User: Which surface of its target, a MerR family transcriptional regulator from Polaribacter, does this minibinder cover?

Target: MEYNIIASPLANSTYLQNIDYLEMHWSEKEVINFITKVSDIIIILKLSPETFKKWEKDKTIHKVEVLKQITLYYQIATKDVELLLFFNNLQDPNKLNEFLQ

Starting binder: MEEFREIAKEKVRAALEAYREARRRGDAELYREKLQELRQEAAEEFGENKIQEFLQLAEILVIANRYARSVGDDYDDDDFADDIYDRYLRQIRR

The predicted pose of the binder on its target:
């Protein structure tokens, strides 16, 4: 079975915010690395979305490290995987709970 | 039906024009803001249901950003867009 990948508006905006962050503070190589790793993760999620661990605060949400500083949170539905948020770990950790409620 | 290549080339041409305008004005923030606008347009068009196309456009714009400074003001923008798209294709095949 192949899942459809759906991205929330928050997932899309945080993905772009992280590209902006990496361009400002890191390098083009880090931006390409981020994009490539997200693409690789999406391939896995389409076929085996249970691969990555569950978030301890809400076991309906899974998480996967994209880069050391950026974590993807997602949920699995019947036919879909919903990308919820690309969280930059340099942010206030309380913001994570606010985003995912 | 729109062709993905033509959509990508249109965004690359817009990125090059934004770079040239920002350079003429001495305003690097203007360019950065325009790049994020182009990425946001891609997210609005593709990001919900066509995530792969969105990711591809994001990568293409990173490549365009890398090379915009390497062409002169009189370099044809359609040629630039073709060059960037071809570079993108070579990267995904390797």
């Amino acid at each position: 079975m192949e899942y459809n990948i759906i991205a929330s508006p928050l997932a899309n905006s945080t993905y772009l915010q992280n590209i902006d962050y990496l361009e400002m503070h890191w390098s083009e190589k880090e931006v390409i690395n981020f994009i490539t790793k997200v693409s690789d993760i999406i391939i896995i999620l389409k076929l085996s979305p249970e691969t990555f661990k569950k978030w301890e605060k809400d076991k309906t949400i899974h998480k996967v490290e994209v880069l050391k500083q950026i974590t993807l949170y997602y949920q699995i539905a019947t036919k879909d995987v919903e990308l919820l948020l690309f969280f930059n770990n340099l942010q206030d950790p309380n913001k994570l709970n606010e985003f995912l409620q | 039906m729109e062709e993905f290549r033509e959509i990508a080339k249109e965004k690359v041409r817009a990125a090059l024009e934004a770079y040239r305008e920002a350079r003429r004005r001495g305003d690097a923030e203007l360019y950065r803001e325009k790049l994020q606008e182009l990425r946001q347009e891609a997210a609005e068009e593709f990001g919900e249901n066509k995530i792969q196309e969105f990711l591809q456009l994001a990568e293409i714009l990173v490549i365009a950003n890398r090379y915009a400074r390497s062409v002169g003001d009189d370099y044809d923008d359609d040629d630039f867009a073709d060059d960037i798209y071809d570079r993108y294709l070579r990267q995904i095949r390797r």

Expert: A mostly helical face. The binder's third helix lies along hydrophobic target residues, including Y15, L16, I32 and I35, and reaches strand residues I5 and L83. Its second helix faces the target's acidic D20 and E23. All structures and binding changes here are predictions, not measurements.

User: What do the binder mutations L55N and V62A do together?

Expert: L55 rests on target Y15, V38 and S39, and V62 on target V31 and I32. Computed binding goes down sharply, with no reliable pose. This design probably cannot spare both hydrophobic contacts at once.

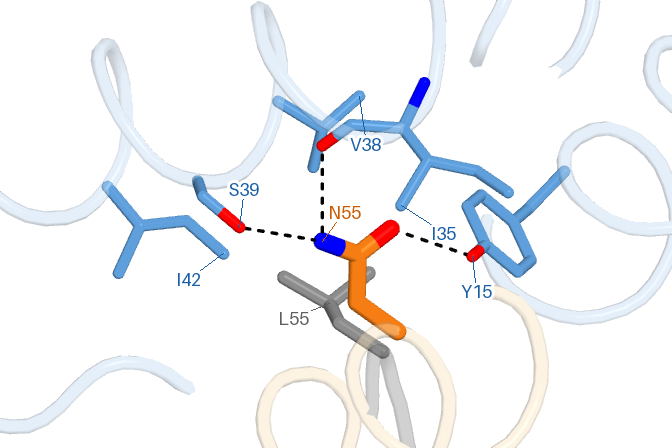
L55N near target Y15, V38 and S39, with the old side chain gray, the new one orange and target residues blue. In every panel, a dashed line is a polar contact in that particular model; a bond that most other predictions lack is treated as absent in the text.

User: And R32M, G47A and A58T?

Expert: R32 pairs with target D20 and touches M24; G47 and A58 only graze the target. Predicted binding is essentially unchanged. T58 hydrogen-bonds to target Y15, perhaps offsetting the loss of R32's contacts and binder E48's backbone bond to target A7.

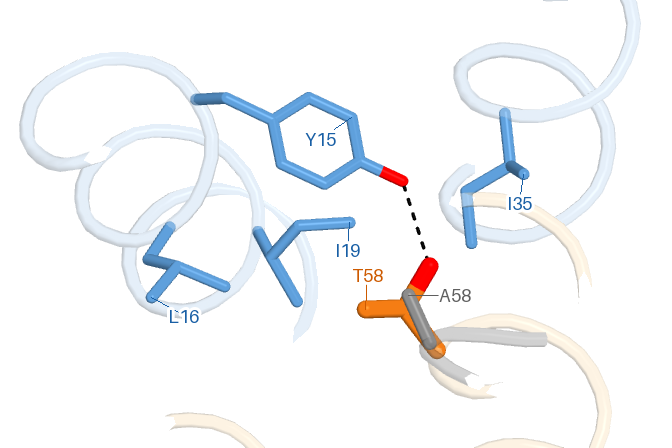
A58T beside target Y15, I19 and I35.

User: What about G47P with L55F?

Expert: G47 skims target A7 and N12, while L55 sits against target Y15, V38 and S39. This mutant is a poorer predicted binder. Its placement is uncertain, so contacts cannot say which mutation is responsible.

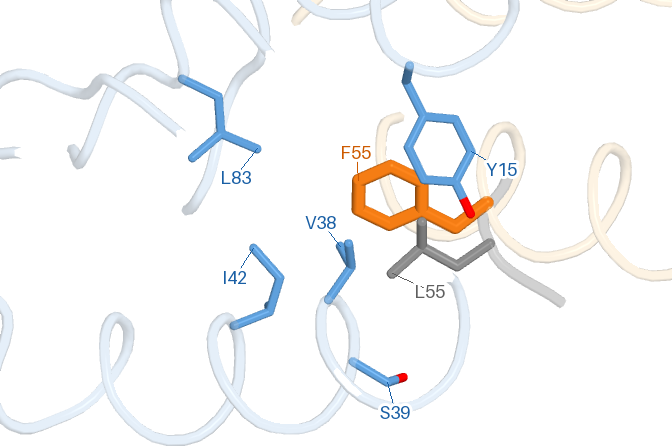
L55F near target Y15, V38 and S39.

User: Q36R and N65A?

Expert: Q36 touches target D20, and N65 brushes target E23 and E28. Computed binding stays about level. R36 forms a salt bridge to D20, but binder E48 loses its backbone bond, possibly cancelling the gain.

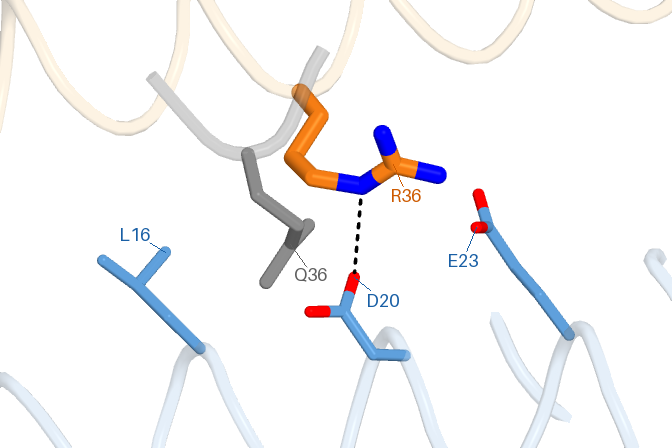
Q36R near target D20 and E23.

User: How does A43E fare?

Expert: A43 scarcely reaches target N12 and L16. Predicted binding is reduced. E43 presses against N12 and binder E48's backbone bond disappears, suggesting that the larger, charged side chain disturbs the neighboring loop.

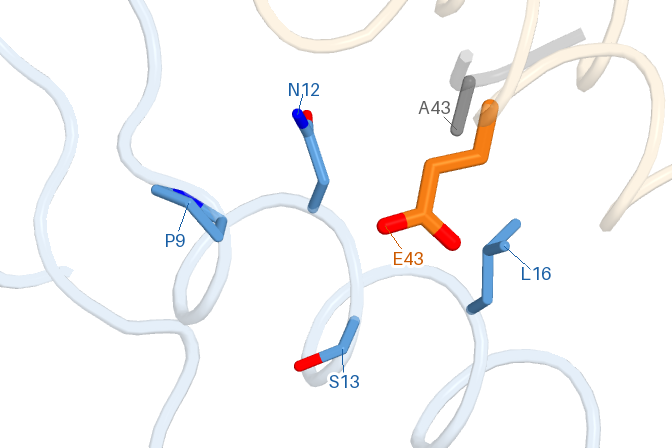
A43E beside target N12 and L16.

User: What about A58L, E59L and Y67L?

Expert: A58 grazes target Y15, I19 and I35, E59 lies against I35, and Y67 has no lasting target contact. Predicted binding is improved, and this replaces the start as the working design. L58 covers target Y15 and L16, and L59 meets target I32. Leucines plausibly suit this nonpolar surface, though no mutation is isolated. Binder R39 also gains a salt bridge to target D20.

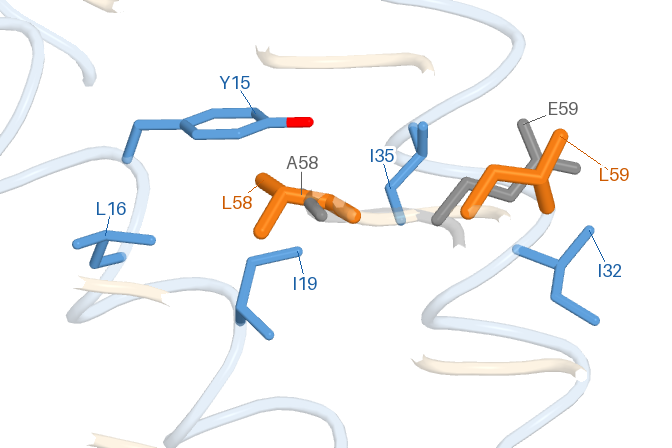
A58L and E59L with target Y15, L16, I32 and I35.

User: R39H with V62K?

Expert: R39 bridges target D20 and E23; V62 touches target E28 and I32. The mutant is predicted to bind worse than the working design. H39 loses steady contact, and the binder shifts as K62 takes over both acids, apparently an inadequate substitute.

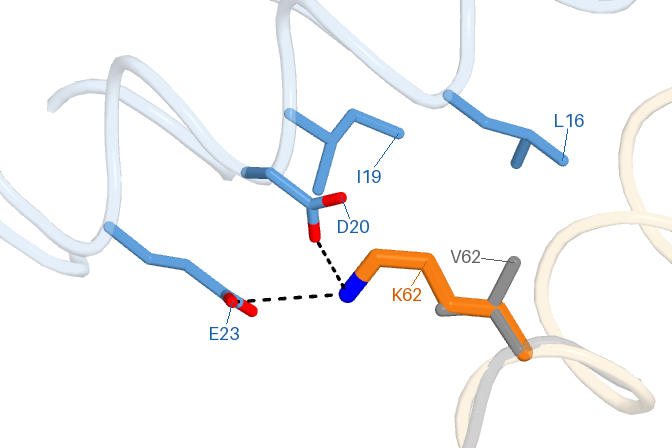
V62K near target D20 and E23, with the old binder overlaid on the new pose.

User: And Q40E?

Expert: Q40 only brushes target L16. Predicted binding is about the same. E40 is equally peripheral, which probably explains why the charge matters little.

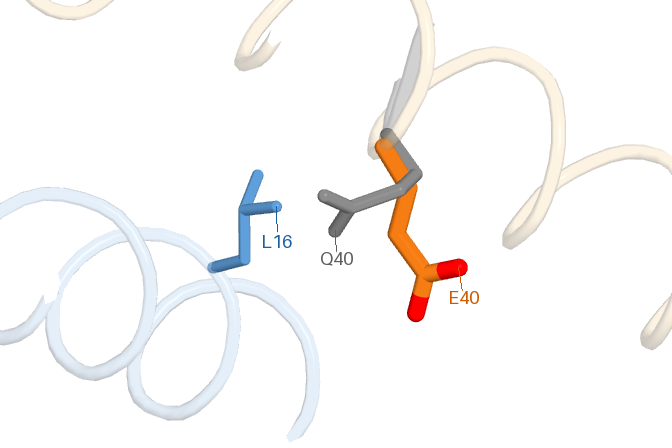
Q40E beside target L16.

User: What do R39L and L59F do?

Expert: R39 holds the target's acidic pair, and L59 touches target I32. Computed binding goes down steeply, leaving no dependable pose. Lost salt bridges are a likely cause, though F59 may contribute.

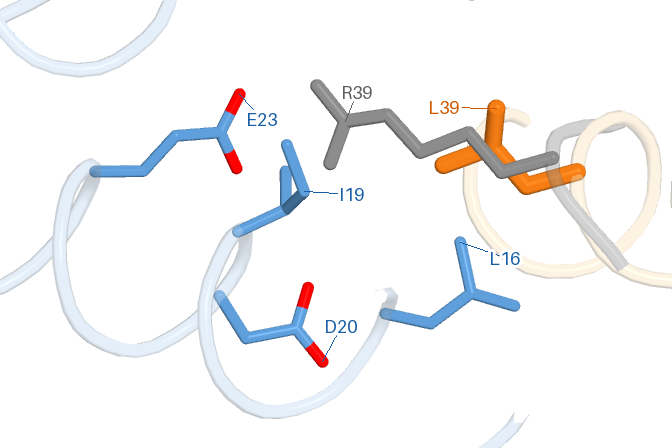
R39L near target D20 and E23, with the mutant overlaid on the earlier pose.

User: What about R39M?

Expert: It replaces the same partner of target D20 and E23. Predicted binding is reduced. M39 leans on target L16, but that packing seemingly cannot replace charge pairing.

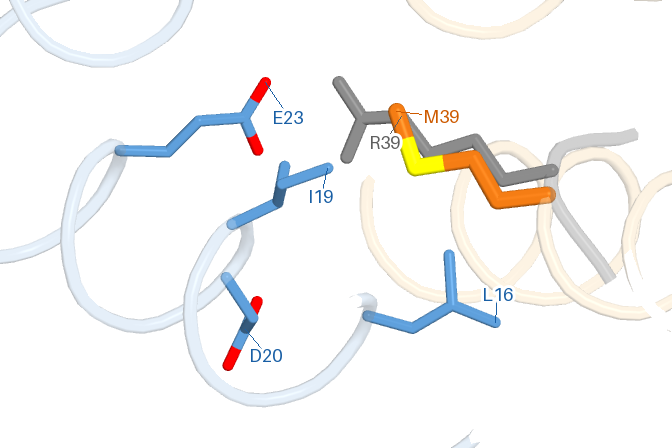
R39M with target L16, D20 and E23.

User: And I51D?

Expert: I51 nestles against target I5 and L83. The mutant is a far poorer predicted binder and finds no reliable placement. Burying a carboxylate against these hydrophobic residues is probably costly.

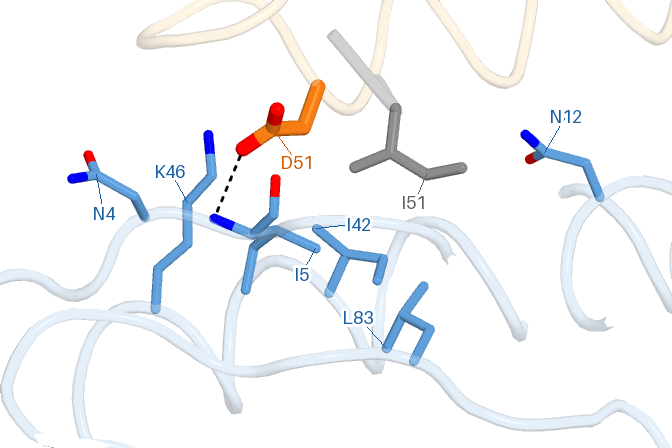
I51D near target I5 and L83.

User: I51T with L55Y?

Expert: I51 covers that strand patch, and L55 contacts target Y15, V38 and S39. Computed binding goes down. T51 hydrogen-bonds to target A7's backbone, while Y55 bonds to target N12 and packs broadly, reaching L83 and F86. However, binder E48 loses its backbone bond and binder F54 leaves target Y15, so the new contacts may displace more useful ones.

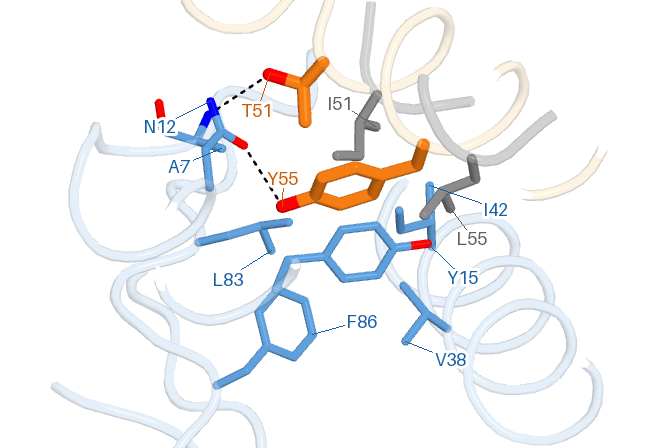
I51T and L55Y with target A7, N12, Y15 and F86.

User: What does R39L do alone?

Expert: Again the arginine starts out paired with target D20 and E23. Predicted binding is greatly reduced, with no trustworthy pose. This mutation suffices without L59F, presumably because leucine cannot engage the acids.

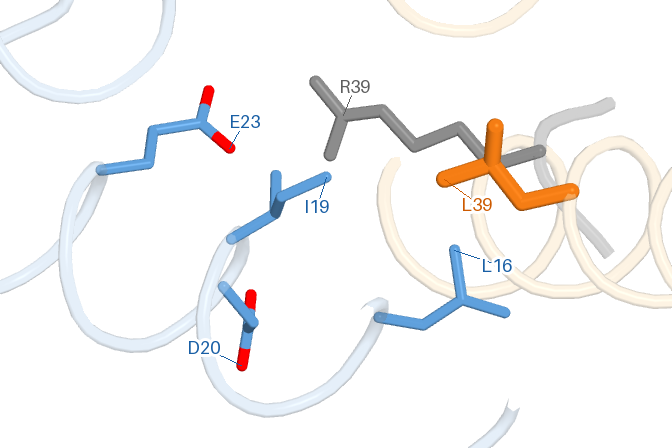
R39L beside target L16, I19, D20 and E23.

User: How about I51V and Q52E?

Expert: I51 touches target I5 and L83; Q52 hydrogen-bonds to target S39 and touches I42. This is a better predicted binder and becomes the working design. V51 stays hydrophobic against target I5 and I6, and E52 forms a salt bridge to target K46, although binder R66 loses its bridge to target E28. The new charge pair may help, but either mutation could be responsible.

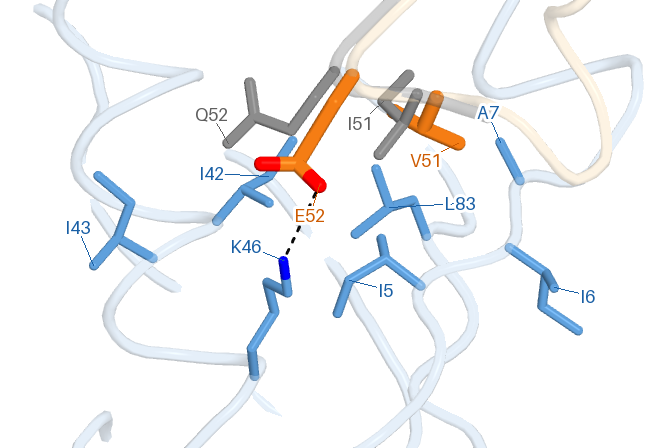
I51V and Q52E with target I5, I6, I42 and K46.

User: And L55N on this design?

Expert: L55 now rests on target Y15 and V38. Computed binding goes up, and the mutation is kept. N55 hydrogen-bonds to target Y15, S39 and the backbone of I35, likely repaying the cost of burying an amide. Its earlier failure came with V62A and a different background.

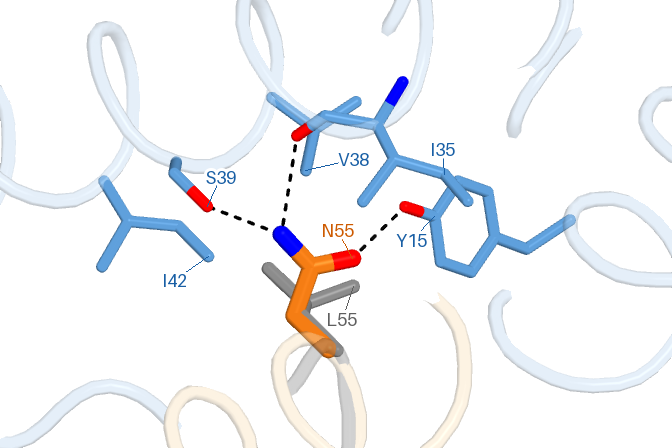
L55N among target Y15, I35 and S39.

User: R39F with F54L?

Expert: R39 contacts target L16, D20 and E23, and F54 lies on target Y15 and L16. The mutant is predicted to bind far worse. F39 retains only L16, and L54 merely grazes target N12. Lost charge pairing and lost aromatic packing may both matter.

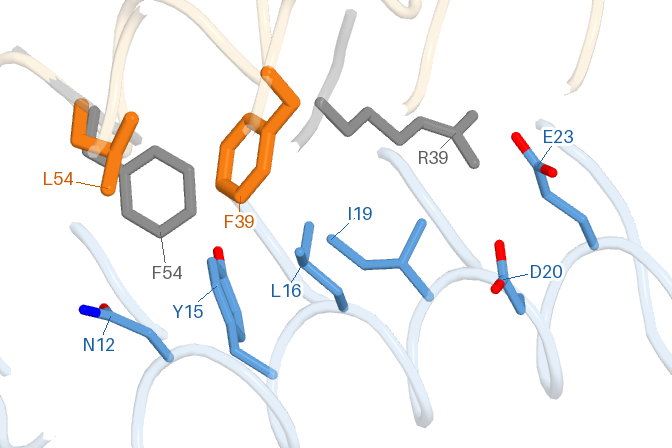
R39F and F54L near target Y15, L16, D20 and E23.

User: What about V62A and R90E?

Expert: V62 touches target E28 and I32; R90 makes no stable target contact. Predicted binding is improved, and both mutations join the working design. A62 keeps I32, E90 stays off the interface, and binder N65 gains a hydrogen bond to target E28. Alanine may let the helix settle closer, but an effect of the charge reversal cannot be excluded.

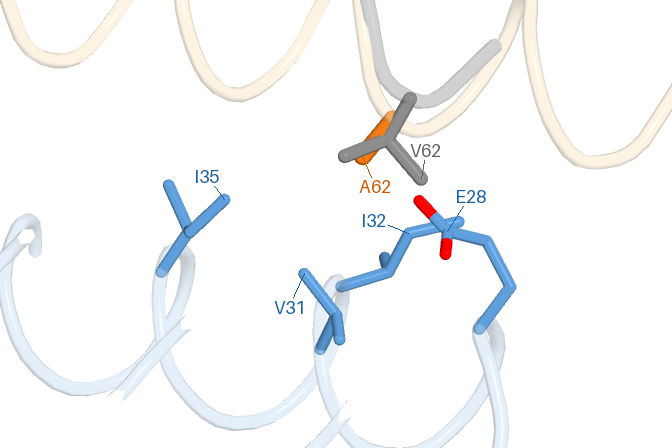
V62A beside target E28 and I32.

User: Which design is best overall?

Expert: That one, a far better predicted binder than the start. It carries I51V, Q52E, L55N, A58L, E59L, V62A, Y67L and R90E.

Final binder: MEEFREIAKEKVRAALEAYREARRRGDAELYREKLQELRQEAAEEFGENKVEEFNQLLLILAIANRLARSVGDDYDDDDFADDIYDRYLEQIRR

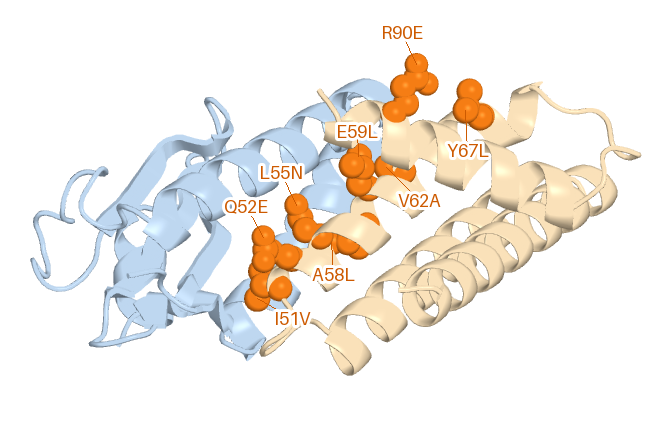
The final complex, with the target pale blue, the binder pale orange and side chains that differ from the start as orange spheres.

User: So what does this target want from a binder?

Expert: The predictions favor a hydrophobic center with matched charges around it. Binder F54 and L58 cover target Y15 and L16, and valine or isoleucine at 51 meets the target's strands. Arginine at 39 pairs with target D20 and E23, and glutamate at 52 with target K46. The binder's loop adds a backbone bond from E48 to target A7.

Asparagine at 55 suits target Y15 and S39, and alanine fits at 62, but context matters: together they sharply reduce predicted binding in the starting design.

The predictions argue against replacing binder R39 or putting an acid at 43 or 51. Aromatics at 55 and lysine at 62 also look unfavorable, though these appear only alongside other mutations.